The target is an ester cyclase from Neoroseomonas eburnea.

Target sequence: MARIRAAFPDWREEIEEVVFEADRIVVRYVSTGTQDGPFLDRPPSGAKVRVDGISIFRIADGRIAEQWCLIDDLAFFQQIRQGAG

Starting nanobody, numbered sequentially along the chain: QVQLQESGGGLVQAGDSLRLSCAASGRTSEKNITGWFRQAPGKEREFVAASALNDYLADSVKGRFTISRNNAKNTVYLQMNSLKPEDTAVYYCVAIDLGTDYDGRLFIGNPYWGQGTQVTVSS

The predicted pose of the binder on its target:
């Protein structure tokens, strides 16, 4: 929260799909934000990013026992590198 | 911290309807998953229904149960129609908050569970 929000104060996830199966929850989402602060030694650029992600959670004994996620880091860094356009 | 209180359980006959309510107190997020699990004697807790982006129902209750929400009251409802003896169980409300971790990834917290409400369906 603190690291991403320092550079992207408006960072948010929009849920696209939720799937329940047995003891698993799968969430597909899109993260968006605007680079208004420094990030990875790059000054604030005003770049607007849109990054796809999928997370899978497994519940056991009433708790989150595992989670796995994949996000499109390549697209994220490419959008920052290109700047605001 | 979220606290969940189920109500509406009871003893009914096969074919009857019941409506369960789950009232949440404490802070809740607009981005959450709320729902119902049930546990019959000697069995593991099983998924019944959830409300998130859409409504999700277990195959065993599709067409008979529906889930709905009143966000102003922080309450989720399970309407159970055409009840069968196989629906006999303790019904637990569950709430799962969605958030963002340090690196901007979707994070889900440990589920909050209510204390349960008994539903008994006699043949």
């Amino acid at each position: 929260m603190a690291r991403i929000r320092a550079a992207f104060p408006d960072w948010r996830e929009e849920i696209e799909e939720v799937v329940f199966e047995a003891d698993r929850i799968v969430v597909r989402y899109v993260s968006t934000g605007t680079q208004d602060g420094p990030f990875l030694d790059r000054p604030p650029s005003g770049a607007k990013v849109r990054v796809d992600g999928i997370s899978i959670f497994r519940i056991a004994d009433g708790r989150i026992a595992e989670q796995w996620c994949l996000i499109d880091d390549l697209a994220f860094f490419q959008q920052i590198r290109q700047g605001a356009g | 911290q979220v606290q969940l209180q189920e109500s509406g359980g009871g003893l009914v006959q096969a074919g009857d309807s019941l409506r369960l309510s789950c009232a949440a107190s404490g802070r809740t997020s607009e981005k959450n998953i709320t729902g119902w699990f049930r546990q019959a004697p000697g069995k593991e807790r099983e998924f019944v229904a959830a409300s998130a982006l859409n409504d999700y129902l277990a195959d065993s209750v599709k067409g008979r149960f529906t889930i709905s929400r009143n966000n102003a009251k922080n309450t989720v409802y399970l309407q159970m129609n055409s009840l069968k003896p196989e629906d006999t169980a303790v019904y637990y409300c569950v709430a799962i908050d969605l958030g963002t971790d340090y690196d901007g990834r979707l994070f889900i917290g440990n589920p909050y569970w209510g204390q349960g409400t008994q539903v008994t369906v006699s043949s």

All structures and binding outcomes here are computed predictions, not measurements.

## I33M and I108H

What happens when the binder takes I33M in CDR1 and I108H in CDR3? The pair is predicted to be damaging. I33 rests against target F20, and I108 against target F57 and I64. Polar histidine may suit that hydrophobic patch poorly, but the variant's placement is too uncertain to tell. The starting design remains the parent sequence, the basis for comparison.

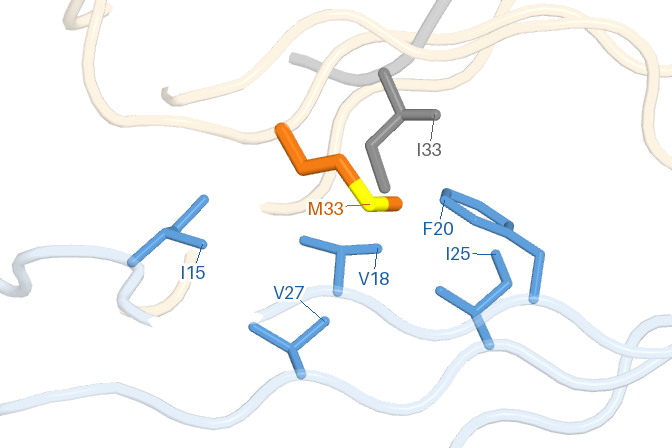
I33M near target V18 and F20, with the old side chain gray, the new one orange and target residues blue. Throughout, dashed lines are the polar contacts of just the one model drawn; only those that persist from model to model count as bonds in the text.

## T100R, F107W and G109A

How do T100R, F107W and G109A fare in CDR3? This variant underperforms in silico and has no reliable modelled position. In the parent sequence, T100 lies against target W11 and hydrogen-bonds to target E13, while F107 and G109 make little or no contact. Arginine could complement glutamate's charge but may be too long here.

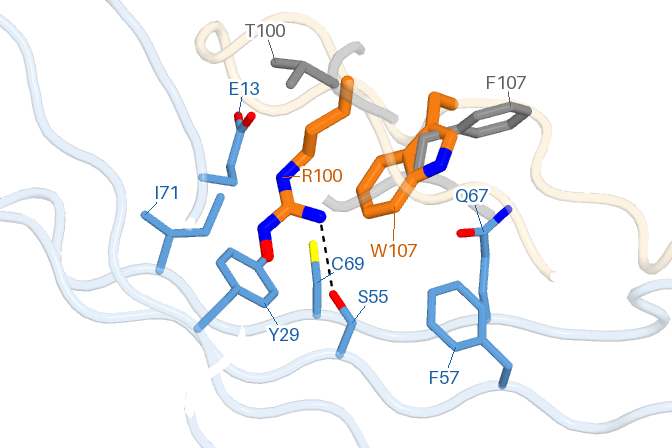
T100R and F107W with target E13, Y29 and F57.

## G99P and T100D

What follows from G99P and T100D in CDR3? They are predicted to destabilize the complex. G99 only grazes target E13, whereas T100 hydrogen-bonds to it. The new geometry is uncertain, but aspartate could repel E13, and proline could restrict the loop.

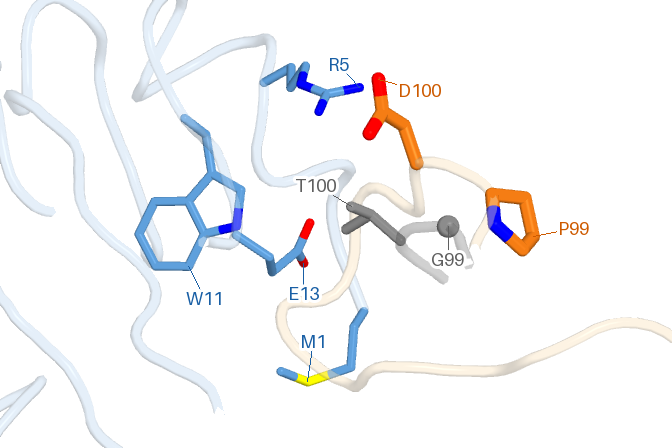
T100D and G99P near target W11 and E13.

## L53F and G104Q

What do L53F in CDR2 and G104Q in CDR3 do? Together they are predicted to be damaging. L53 leans on target E16, and the backbone of G104 hydrogen-bonds to target W11. Both replacements add bulk, but without a dependable model neither can be singled out.

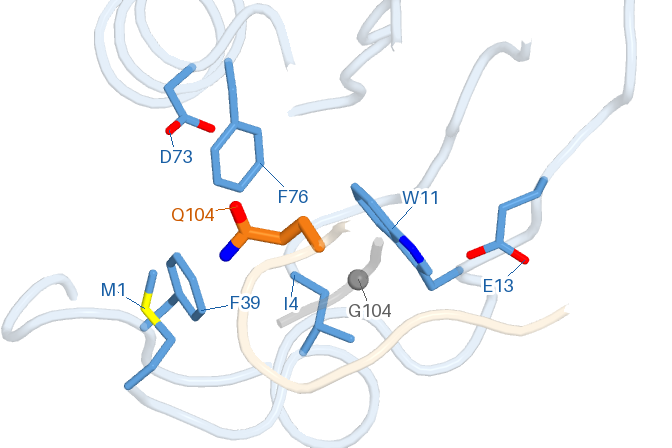
G104Q near target I4, W11 and E13.

## L53R and G109S

How does the binder respond to L53R in CDR2 and G109S in CDR3? The changes are predicted to be tolerated, with no clear gain. R53 gives up leucine's contact with target E16 and only brushes target I15. S109, like glycine, skims target I64, while binder P111 picks up target I59. Both changed positions appear peripheral, and the parent sequence stays as it is.

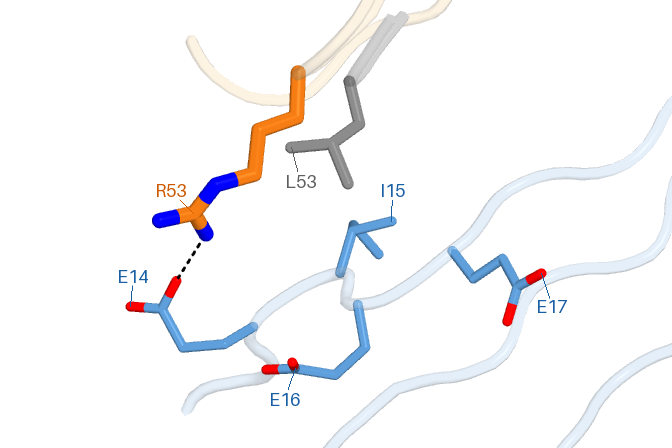
L53R beside target I15 and E16.

## I33F and L53K

What comes of pairing I33F in CDR1 with L53K in CDR2? The pair is predicted to be advantageous and enters the parent sequence. F33 keeps target F20 and also reaches target V18, so the larger ring plausibly covers this hydrophobic strand surface better. K53 leaves target E16 without finding a lasting partner.

Elsewhere, binder F37 meets target I59, and binder F47 and Y102 gain hydrogen bonds to the backbone of target A22 and M1, respectively. Binder Y56 loses its bond to target V18. The contacts point toward F33, though neither change is tested alone.

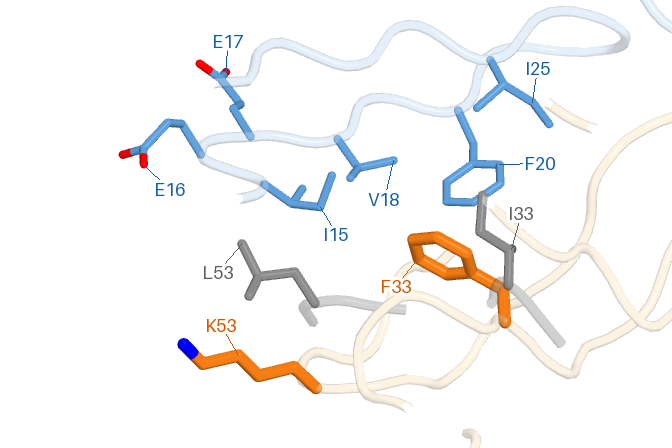
I33F and L53K with target E16, V18 and F20.

## R105K and I108V

What is the effect of R105K and I108V in CDR3? The variant underperforms the parent sequence in silico. K105 adds target I71 to arginine's contact with C69. V108 retains target F57 and I64 and gains a backbone hydrogen bond to Q67. Binder K53 also forms a salt bridge with target E16, and F37 moves from target I59 to F20.

However, binder K31 loses its hydrogen bond to target E13 and approaches the like-charged target R5, while binder F47 loses its bond to target A22. These costs may outweigh the gains.

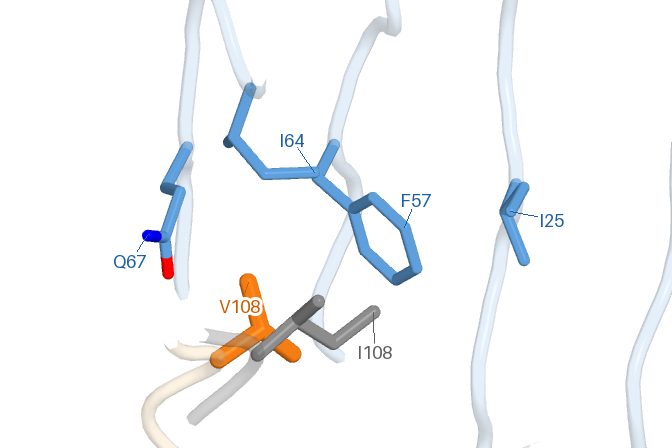
I108V among target F57, I64 and Q67.

## Y102D, R105N and F107V

How do Y102D, R105N and F107V affect binding from CDR3? They are predicted to stabilize the complex, and all three join the parent sequence. D102 sheds tyrosine's contacts with target M1, A2 and R3 but keeps the backbone hydrogen bond to target I4. N105 still touches target C69, and V107 only grazes target F57 and C69.

Binder L106 gains a backbone hydrogen bond to target S55, P111 trades target I64 for I59, and F37 loses target I59. Smaller side chains may let the loop settle better, although no single change can be credited.

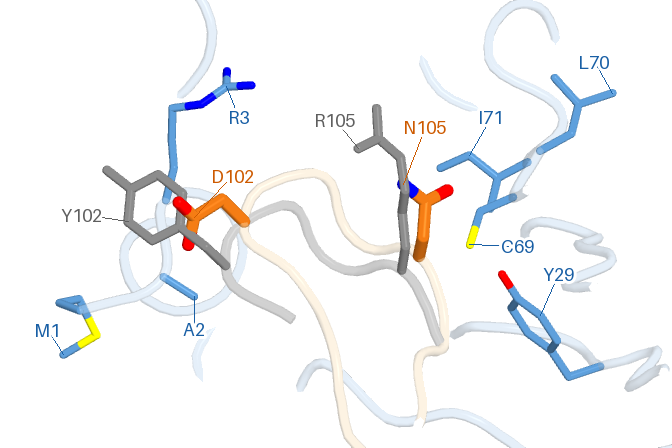
Y102D and R105N with target M1, A2, R3 and C69.

## T100S, L106V and N110L

What results from T100S, L106V and N110L in CDR3? The set is predicted to be severely damaging. In the parent sequence, T100 hydrogen-bonds to target R5 and E13, N110 bonds to the backbone of target I64, and L106 nestles among target E13, V27, Y29 and F57. The variant cannot be placed reliably, but serine and valine offer less surface, and leucine lacks asparagine's polar amide.

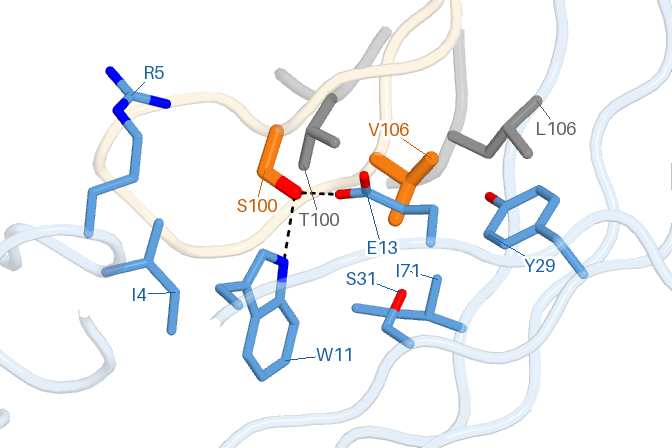
L106V and T100S near target R5, E13 and Y29.

## F33L and G104D

Where do F33L in CDR1 and G104D in CDR3 take the design? It falls far behind in silico. F33 now spans target I15, V18, F20 and V27, a patch leucine may cover less fully. Aspartate puts a charge where glycine's backbone bonds to target W11, near the acidic target E13. Either explanation is tentative, since no trustworthy arrangement emerges.

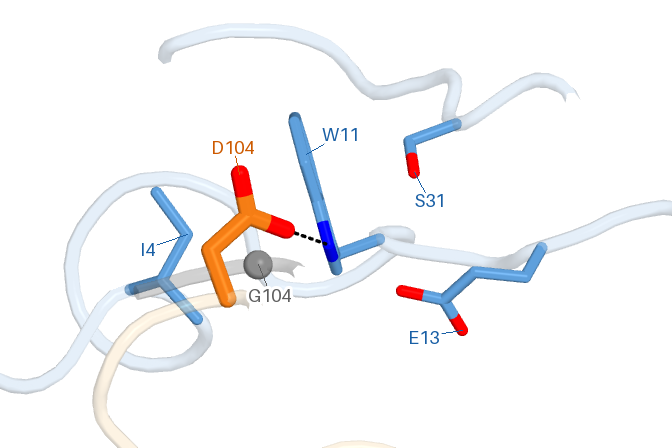
G104D near target W11 and E13.

## Y56F, G99H and G104I

What happens with Y56F in CDR2 plus G99H and G104I in CDR3? The combination is predicted to destabilize the complex greatly. F56 keeps target V18 but loses F20, and H99 loses glycine's faint contact with target E13. I104 touches target I4, W11, I71 and F76, yet the backbone bond to W11 disappears.

Binder F47 and D102 also lose their backbone bonds, and L106 loses target V27. The added hydrophobic contact may come at the price of displacing the loop.

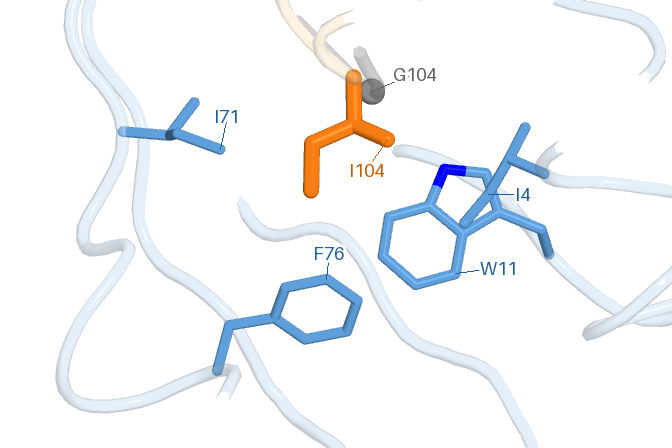
G104I among target I4, W11, I71 and F76.

## L106F and P111G

How does CDR3 respond to L106F and P111G? The predicted damage is large, and the binder's position becomes uncertain. Besides its side-chain contacts, L106 makes backbone hydrogen bonds to target Y29 and S55, which a bulkier ring might disturb. Glycine removes the proline ring that rests on target I59 and R63 and may loosen the loop.

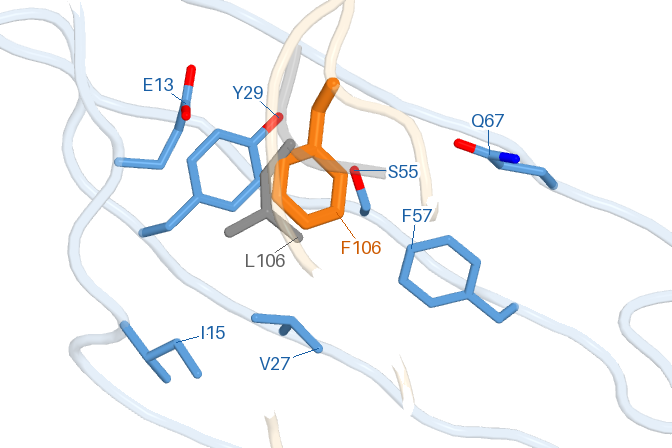
L106F with target V27, Y29, S55 and F57.

## D101V and N105V

What do D101V and N105V bring to CDR3? This variant underperforms by a wide margin in silico. V101 loses aspartate's slight contact with target I4, while V105 keeps target C69 and adds I71. Binder F37 gains target I59, and P111 shifts from target I59 to I64. Meanwhile, binder G104 loses its bond to target W11, and F33 loses target V18. Branched valines on either side of G104 may reshape the loop.

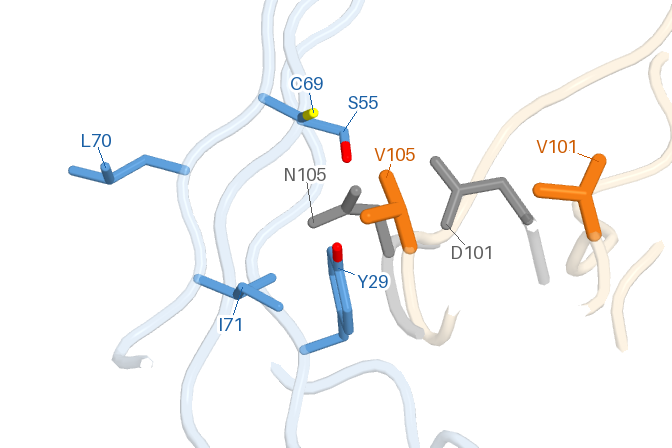
N105V and D101V with target C69 and I71.

## G104Y and L106V

What is the outcome of G104Y with L106V in CDR3? They are predicted to be highly damaging. Y104 reaches target I4, F39, I71 and F76 but gives up the bond to W11. V106 keeps its backbone bonds, yet the shorter side chain no longer reaches target V27 or F57.

Binder D102 loses its bond to target I4, T100 lies less closely against target E13, and P111 leaves target R63. As with isoleucine, bulk at binder position 104 seems to cost backbone bonding.

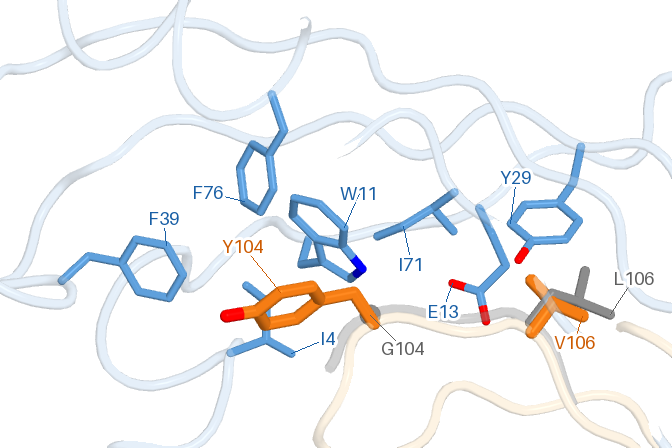
L106V and G104Y with target I4, W11, Y29 and F76.

## D101P, D103S and L106F

How do D101P, D103S and L106F fare in CDR3? They are predicted to destabilize the complex severely. D101 only brushes target I4, but D103 forms a salt bridge with target R3 that serine cannot reproduce. Proline constrains the backbone, and phenylalanine may again crowd leucine's site. The model is too uncertain to separate these effects.

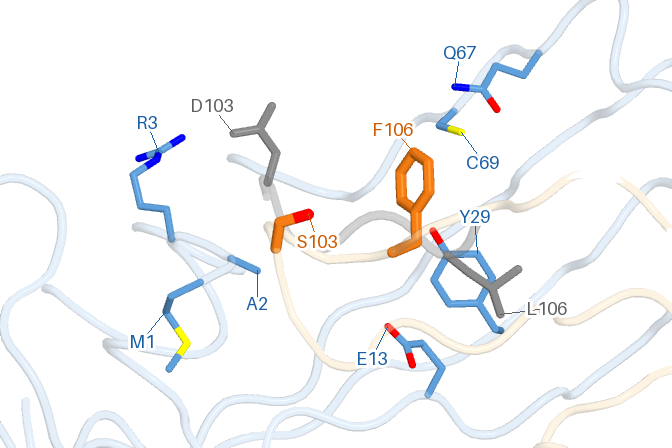
L106F and D103S, laid onto the earlier design's pose, with target R3, E13 and Y29.

## D102R, D103G and G104S

What follows when CDR3 takes D102R, D103G and G104S? The variant performs far worse in silico, with no dependable placement. In the parent sequence, this stretch bonds to target I4, R3 and W11, respectively. Removing both acids and adding arginine may be unfavorable beside the positive target R3 and R5, and even serine may restrict the shape that glycine allows.

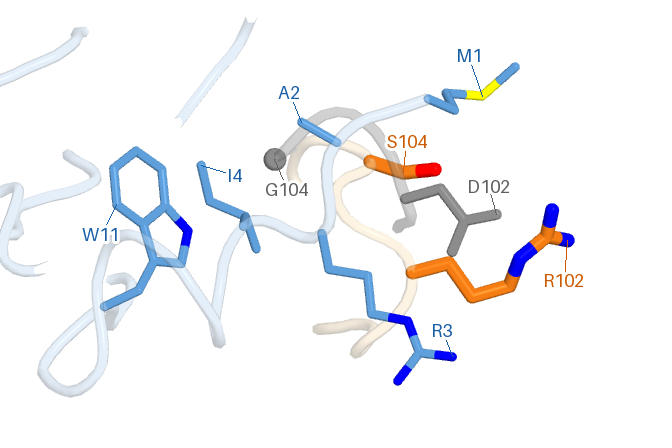
G104S and D102R near target R3, I4 and W11.

## N54K and P111L

What do N54K in CDR2 and P111L in CDR3 do together? The variant outperforms the parent sequence in silico, and both changes are kept. Binder position 54 has no persistent target contact before or after. L111 retains target R63 but releases I59, which binder W113 takes up. Binder K31 gains a salt bridge with target E13, while N110 loses its bond to target I64. Replacing proline may allow this readjustment, but the two changes are not separated.

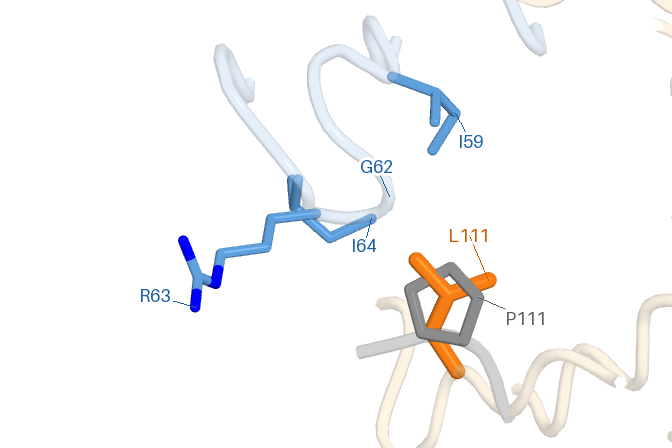
P111L beside target I59, G62 and R63.

## The resulting design

This last variant is the best overall. It carries I33F, L53K, N54K, Y102D, R105N, F107V and P111L, is predicted to bind far better than the starting nanobody, and has a confidently modelled interface.

Final sequence: QVQLQESGGGLVQAGDSLRLSCAASGRTSEKNFTGWFRQAPGKEREFVAASAKKDYLADSVKGRFTISRNNAKNTVYLQMNSLKPEDTAVYYCVAIDLGTDDDGNLVIGNLYWGQGTQVTVSS

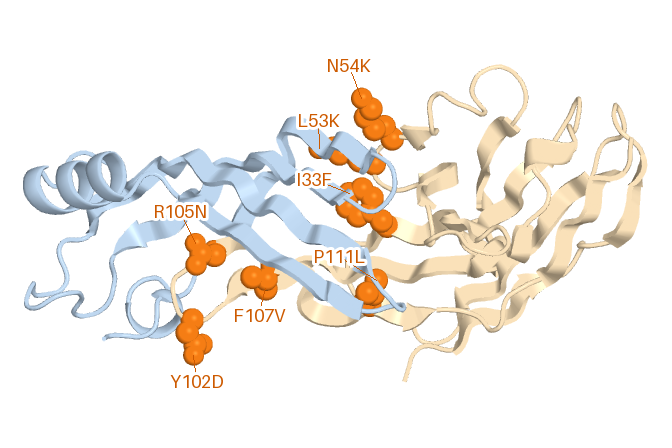
The whole final complex, with the target pale blue, the binder pale orange and side chains that differ from the start as orange spheres.

## What this target wants

The predictions favor hydrophobic cover for the target's strands. Binder F33, F47, A50 and Y56 gather around target F20, with F33 and Y56 also meeting V18. Binder L106 and I108 supply aliphatic side chains against target V27, Y29, F57 and I64, while W113 covers target I59 and G62.

They also favor polar partners for target E13, namely a positive K31 and a small, hydroxyl-bearing T100, together with backbone hydrogen bonds from binder F47, D102, G104 and L106. Compact side chains appear to suit binder positions 102, 105 and 107, with polar asparagine preferred at 105.

The models argue against replacing binder G104, resizing L106 or altering T100. Every such variant underperforms, although each carries other changes too. Above all, the predictions discourage adding hydrophobic contact in CDR3 at the expense of the loop's backbone hydrogen bonds.